# Substitutions in a nanobody modelled against a DUF2190 family protein

The target was a DUF2190 family protein: MNNYSQLGETVTLTAPYAVSSGEGALVGSLFGVATGNVASGAEGEFLTCGVVVLKKTSAQAWTQGAKVYWDNAARECTTTASTNALIGCALSAAANPSATGAVRLNGAVA

The starting nanobody, numbered sequentially along its chain, was: EVQLVESGGGVVQPGGSLRLSCVASRIDLKYGMVAWYRQTPGNQRDWLATIFNYDYTEYADSVKGRFTVSRDNAKNTVYLQMNSLRPEDTALYYCRDDFRGYWGQGTLVTVSS

Folding the sequences together gives this model.
């Protein structure tokens, strides 16, 4: 197969703002989690699938399997759909309140 | 093996202060999301505070203004400074690496006269 390039689990993206390792970023419609510190406008490696622990809306309980969206303004995960991009689902429940949640990234654009 | 070890617990009078420490081995806490929890017998562990790897901190309303979480990356240690302690703060206190799911064994804090 002469047109295969890579697995695509981790991809090179141009950071839309300065991100630290483990922070999420929505690049166009593709959500990824920075694997290292990336300056605004620089290229970096972003994980697009797998399970990650991300900052969430603290006053929000999650149930296992709930859809998880990215609130791009607040730069955190939420179960509130609104105009937010769908990024995956909750791998486990999270309490109200709690700071973080485990997200199984869907590896897709939405 | 990965270990998180809490220390600094003890008996203190109401209104007093304690500083808890969470020291890690075999993982680097500067890349983690480290949180403090507490538990009373028969209850679930309650989240208290988190320090993120990008130095943002977040607190539960019940401790905001009284507790401060901080990190010393050179010592691979996360601290919980607890001020204005109340009897209802009596609990077993745990640190956790939320990123990887590792728990410490806990350190007991008792607030009583």

All structures and binding outcomes here were computed predictions, with no experiment behind them.

## Isoleucine in place of Met33

Met33, in the binder's CDR1, lay against target Val53. Isoleucine in its place was predicted to enhance engagement with the target, and the variant became the reference, the running best on which the next trial was built. Ile33 rested on target Thr100 instead. Its stiffer, branched side chain may have settled there more readily than flexible methionine.

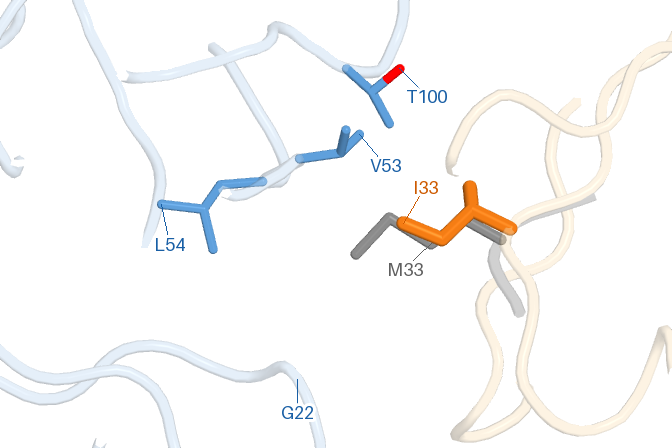
Isoleucine (orange) in place of Met33 (gray), with target residues in blue, including Val53 and Thr100. Throughout, dashed lines are the polar contacts of just the one model drawn; the text follows the consensus of the predictions, so the two can differ.

## Valine in place of Phe99

Phe99, in the binder's CDR3, also leaned on target Val53. For predicted binding, valine in its place was beneficial, and it joined Ile33 in the reference. Val99 only grazed Val53, so added contact did not explain the gain. The ring may have been bulkier than this spot comfortably allowed.

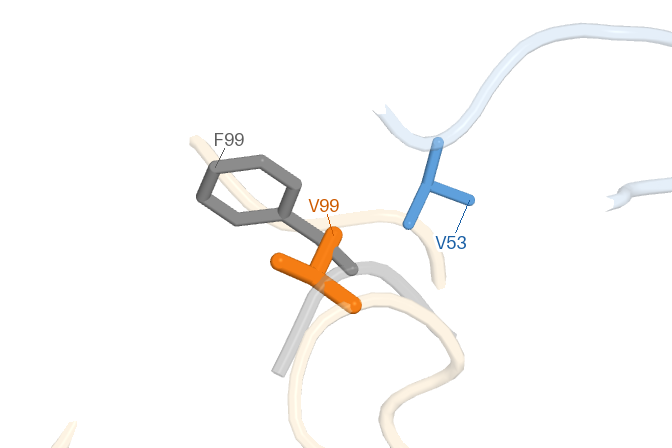
Valine in place of Phe99, beside target Val53.

## Valine in place of Tyr56

The binder's Tyr56, in CDR2, lay against target Lys55. The variant with valine there had far lower predicted affinity than the reference and was set aside. It could not be placed reliably on the target. With the rest of CDR2 unchanged, the shorter side chain may have given the lysine too little support.

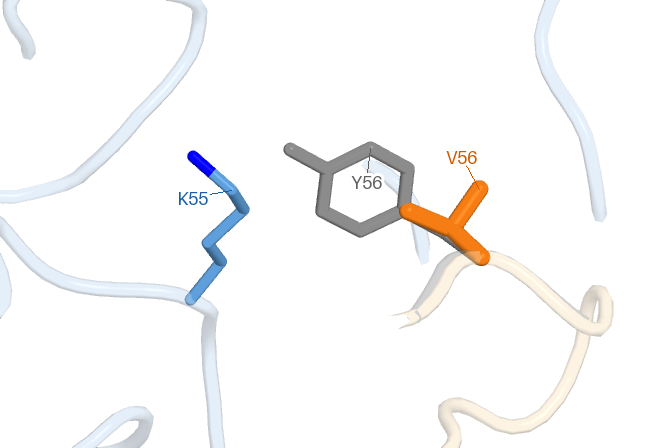
Valine in place of Tyr56, overlaid on the reference pose near target Lys55.

## Phenylalanine in place of Tyr54

Tyr54 of the binder's CDR2 contacted target Ser20 and Glu23. Phenylalanine in its place was predicted to be highly detrimental relative to the reference, and no dependable binding geometry emerged. Since only a hydroxyl had been removed, that group probably suited these polar neighbours, although no hydrogen bond had been identified for it.

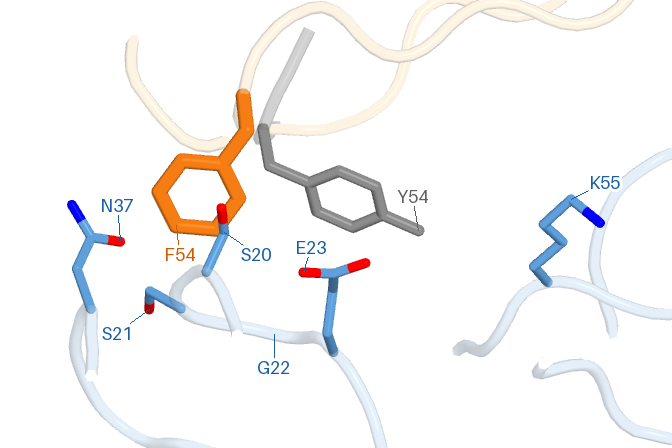
Phenylalanine in place of Tyr54, overlaid on the reference pose near target Ser20, Glu23 and Lys55.

## Phenylalanine in place of Glu58

The binder's Glu58, in CDR2, brushed target Lys55, Lys56, Ser58 and Ala99. Modelling phenylalanine there indicated severely impaired binding, with the nanobody's position left uncertain. A large hydrophobic ring may have fitted poorly along this mostly polar edge of the site.

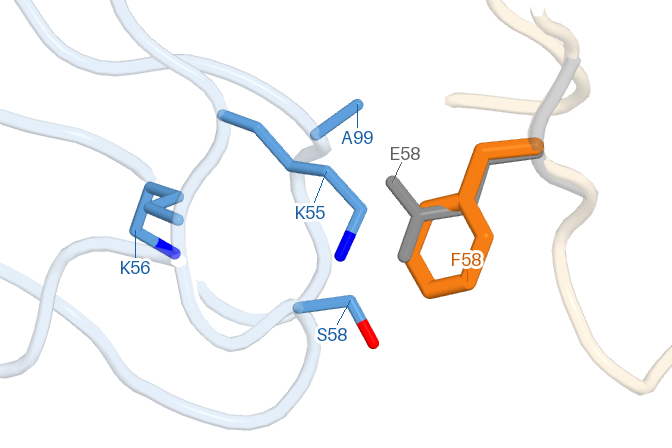
Phenylalanine in place of Glu58, overlaid on the reference pose near target Lys55, Lys56, Ser58 and Ala99.

## Valine in place of Tyr54

Valine was next tried in place of the binder's Tyr54, the neighbour of target Ser20 and Glu23. Engagement was predicted to be greatly impaired. No well-defined complex resulted. Valine lacked both the reach and the polar tip of tyrosine, and probably could not meet those residues.

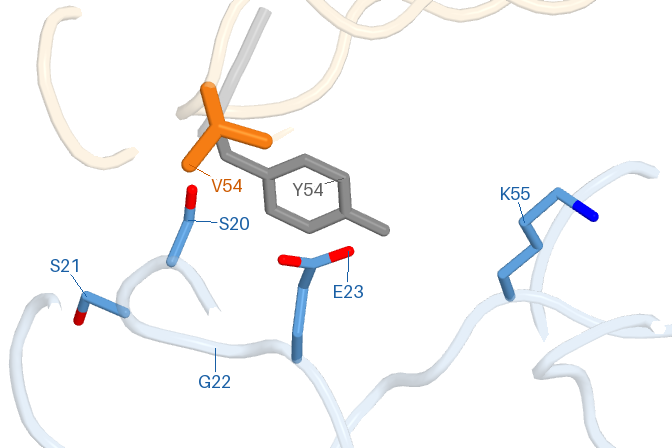
Valine in place of Tyr54, overlaid on the reference pose near target Ser20 and Glu23.

## Leucine in place of Asn53

The binder's Asn53, in CDR2, formed a hydrogen bond to the backbone of target Ser21. For predicted binding, leucine in its place was strongly detrimental, and the model found no convincing placement. Leucine is close to asparagine in size, but its side chain cannot form hydrogen bonds, suggesting that the polar link mattered.

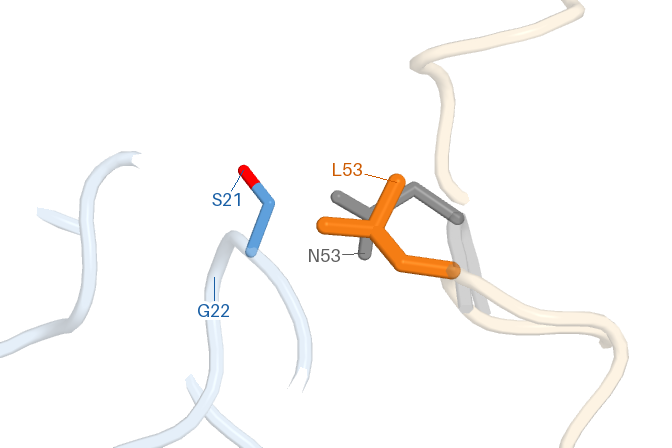
Leucine in place of Asn53, overlaid on the reference pose near target Ser21 and Gly22.

## Tryptophan in place of Tyr56, histidine in place of Asp98

In the binder, Tyr56 rested on target Lys55, while Asp98 of CDR3 was hydrogen-bonded to target Thr100. With tryptophan at 56 and histidine at 98, predicted affinity was far below that of the reference. The arrangement of the complex became uncertain. Either larger ring might have crowded the interface, but their effects could not be separated.

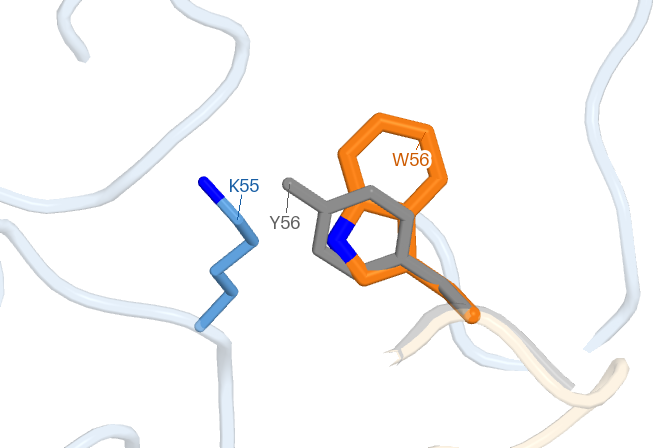
Tryptophan in place of Tyr56, overlaid on the reference pose near target Lys55.

## Isoleucine in place of Glu58, tyrosine in place of Asp98

The binder's Glu58 skimmed target Lys55, Lys56, Ser58 and Ala99, and Asp98 bonded to target Thr100. Isoleucine and tyrosine in their respective places were judged likely to harm binding greatly. The variant yielded no trustworthy pose. Two acidic groups had given way to bulky, less polar ones, and either change could have been responsible.

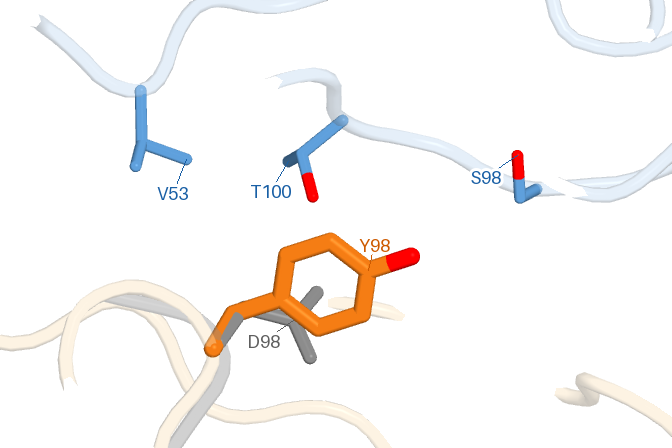
Tyrosine in place of Asp98, overlaid on the reference pose near target Val53, Ser98 and Thr100.

## Lysine in place of Tyr54, glutamate in place of Asp98

The binder's Tyr54 met target Ser20 and Glu23, and Asp98 met target Thr100. With lysine at 54 and glutamate at 98, the model predicted much poorer binding and could not settle on an orientation. Lysine might in principle have paired with Glu23, but no such rescue appeared. The earlier single substitutions made the loss of Tyr54 the likelier cause.

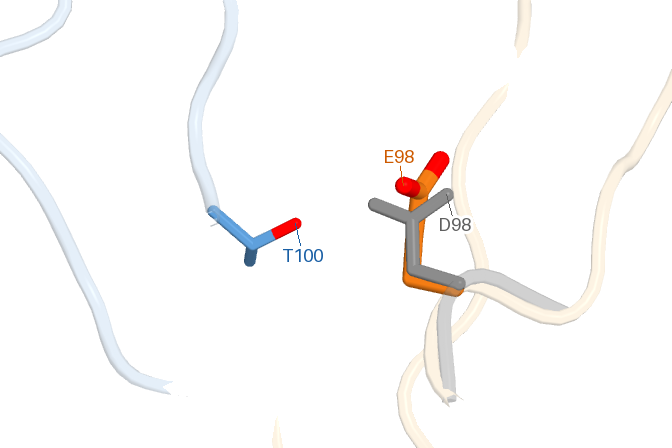
Glutamate in place of Asp98, overlaid on the reference pose near target Thr100.

## Leucine in place of Phe52

Phe52, in the binder's CDR2, lay against both Lys55 and Thr100 of the target. Leucine in its place was expected to weaken engagement sharply, and its contacts could not be assigned with confidence. Hydrophobicity alone seemed insufficient: a broad, flat ring was probably better able to span the two target residues.

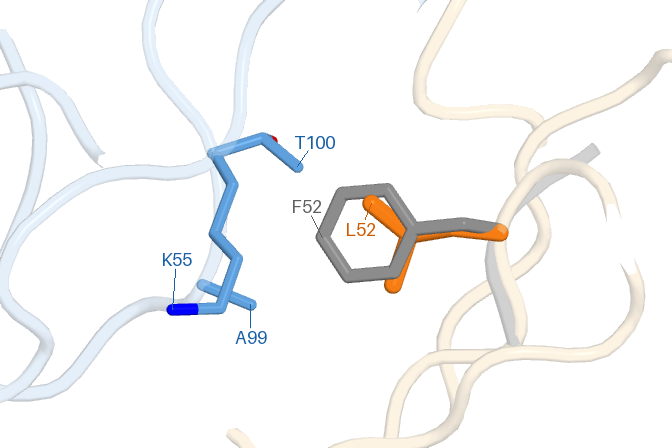
Leucine in place of Phe52, overlaid on the reference pose near target Lys55, Ala99 and Thr100.

## Glycine in place of Tyr54, tryptophan in place of Glu58

The binder's Tyr54 covered target Ser20 and Glu23, while Glu58 lightly met target Lys55, Lys56, Ser58 and Ala99. Glycine at 54 with tryptophan at 58 was very detrimental to predicted binding. No credible complex was obtained. Removing the tyrosine and adding a ring at 58 each echoed an earlier setback, so either might have sufficed.

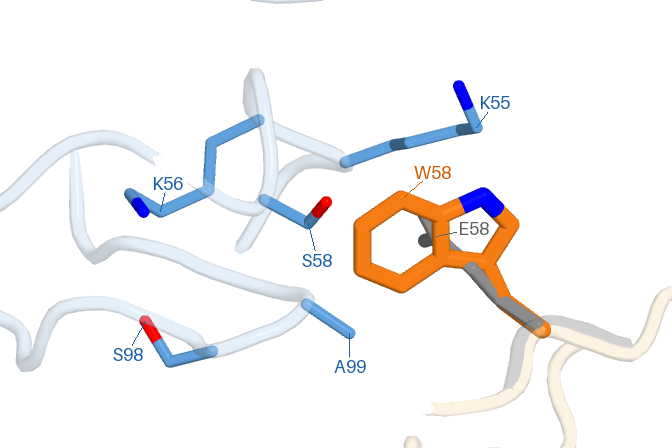
Tryptophan in place of Glu58, overlaid on the reference pose near target Lys55, Lys56, Ser58 and Ala99.

## Phenylalanine in place of Tyr56

Phenylalanine was tried in place of the binder's Tyr56, which contacted target Lys55. Predicted affinity was similar to that of the reference, which was retained. Phe56 still lay against Lys55. Unlike the hydroxyl of Tyr54, this one appeared dispensable, consistent with a mainly nonpolar contact along the lysine's hydrocarbon chain.

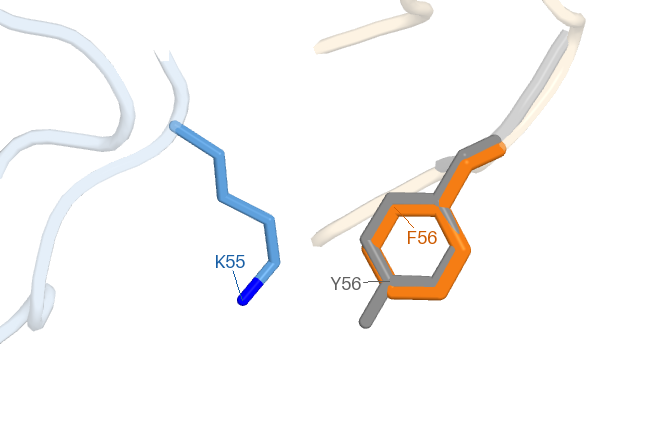
Phenylalanine in place of Tyr56, beside target Lys55.

## Phenylalanine in place of Ile33, valine in place of Thr50

In the current reference, the binder's Ile33 only grazed target Val53 and Thr100, and Thr50 of CDR2 rested on target Ala99. Phenylalanine at 33 with valine at 50 was predicted to be about neutral, and neither was kept. Phe33 pressed against Val53, Val50 maintained the Ala99 contact, and binder Glu58 gained a hydrogen bond to target Ser58. Valine's resemblance to threonine in shape probably preserved the fit at 50, but the added contacts brought no evident net gain.

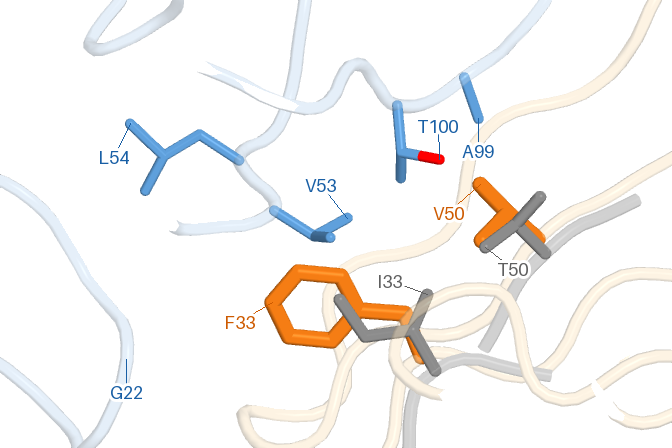
Phenylalanine in place of Ile33 and valine in place of Thr50, near target Val53, Ala99 and Thr100.

## Phenylalanine in place of Leu29

Leu29, in the binder's CDR1, had no consistent contact with the target. With phenylalanine there, modelled binding was essentially unaltered, and the reference stood. Phe29 made no lasting contact either, so the position probably lay outside the interface.

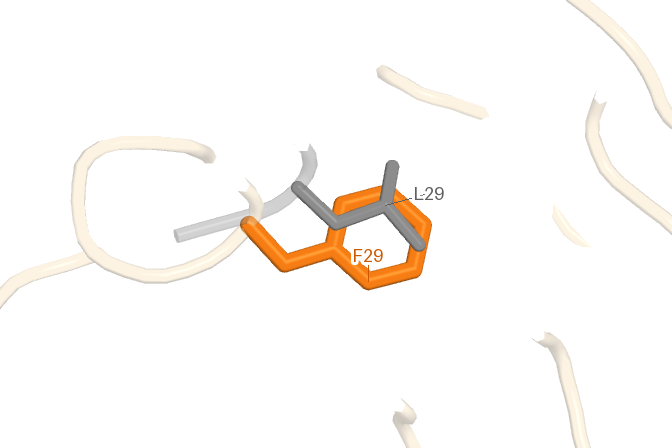
Phenylalanine in place of Leu29, with no target residue close enough to be drawn.

## Glutamate in place of Asp98

Glutamate was now tried alone in place of the binder's Asp98, the hydrogen-bond partner of target Thr100. Engagement was predicted to be roughly preserved, and the reference kept aspartate. Glu98 lost the bond and only brushed target Val53 and Thr100. That bond therefore seemed inessential, which pointed further to Lys54 as the problem in the earlier pairing.

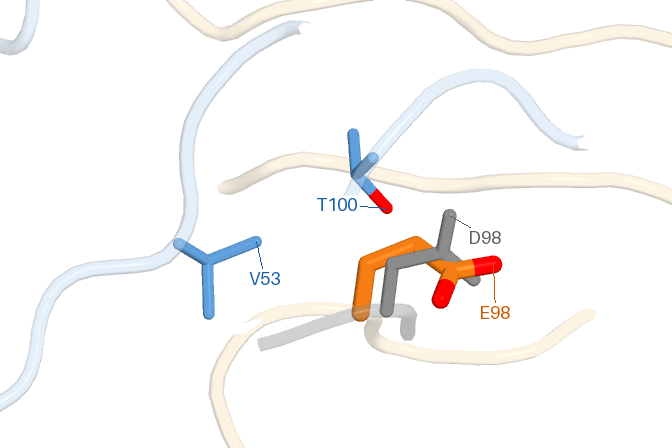
Glutamate in place of Asp98, beside target Val53 and Thr100.

## Valine in place of Ile33

The binder's Ile33 was in light contact with target Val53 and Thr100. For predicted binding, valine in its place was severely detrimental, leaving the pose unresolved. Such slight contacts did not explain so large an effect from one fewer carbon. Methionine, isoleucine and phenylalanine had all been accommodated, so the position may have required a minimum volume.

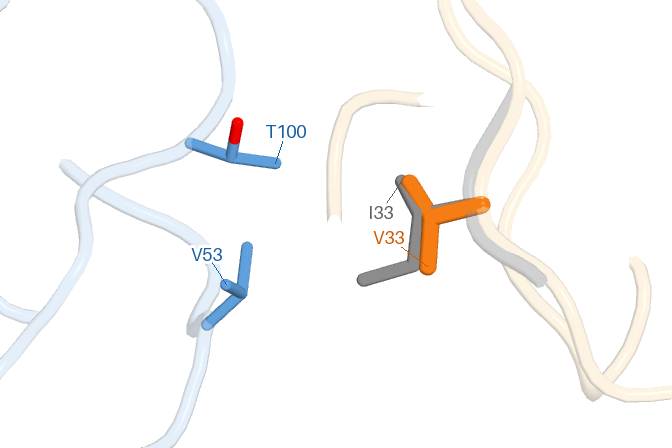
Valine in place of Ile33, overlaid on the reference pose near target Val53 and Thr100.

## Valine in place of Tyr56, proline in place of Glu58

The binder's Tyr56 lay against target Lys55, and Glu58 skirted target Lys55, Lys56, Ser58 and Ala99. With valine at 56 and proline at 58, predicted affinity was higher than that of the reference, and both were adopted. Val56 contacted Lys55, while Pro58 lightly touched only Ser58 and Ala99.

Valine alone had fared far worse in the same background, so proline changed how it was tolerated, perhaps by restricting the backbone and positioning the shorter side chain. Proline was never tried alone, so whether valine contributed to the gain remained unknown.

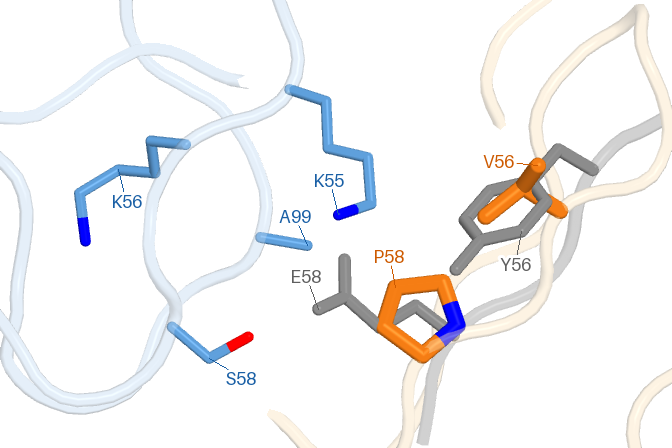
Valine in place of Tyr56 and proline in place of Glu58, near target Lys55, Lys56, Ser58 and Ala99.

## The final design and what the target favored

The best design carried Ile33, Val56, Pro58 and Val99. It had a confidently modelled interface and was predicted to bind far better than the starting nanobody.

Its sequence was: EVQLVESGGGVVQPGGSLRLSCVASRIDLKYGIVAWYRQTPGNQRDWLATIFNYDVTPYADSVKGRFTVSRDNAKNTVYLQMNSLRPEDTALYYCRDDVRGYWGQGTLVTVSS

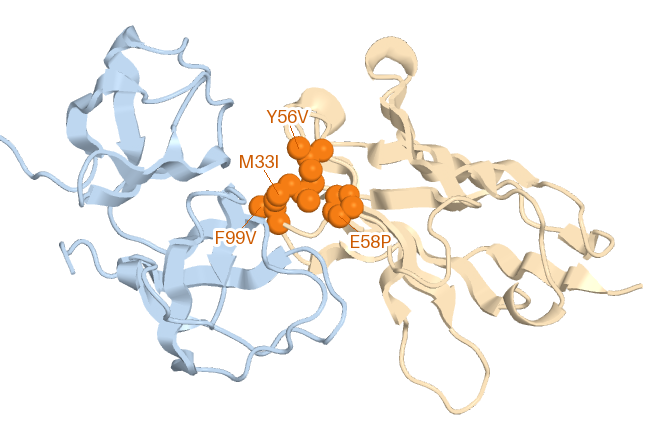
The final complex, with the target pale blue, the binder pale orange and the side chains that differ from the start as orange spheres.

CDR2 carried much of the modelled interface. The predictions favored an aromatic ring at binder position 52 against target Lys55 and Thr100, a hydrogen-bonding asparagine at 53 for the backbone of target Ser21, and tyrosine, hydroxyl included, at 54 beside target Ser20 and Glu23. At 56, target Lys55 accepted tyrosine or phenylalanine, and valine when proline occupied 58.

Framework Trp47, never varied, covered target Ser58, Pro97, Ser98 and Ala99, while a small branched residue at binder position 50 met Ala99. Near target Val53 and Thr100, the predictions favored a hydrophobic residue larger than valine at 33, valine over phenylalanine at 99, and an acidic residue at 98, the only kind seen to be tolerated there.

They argued against replacing Phe52, Asn53 or Tyr54, shrinking Ile33, placing a large ring at 58, or introducing Val56 without Pro58.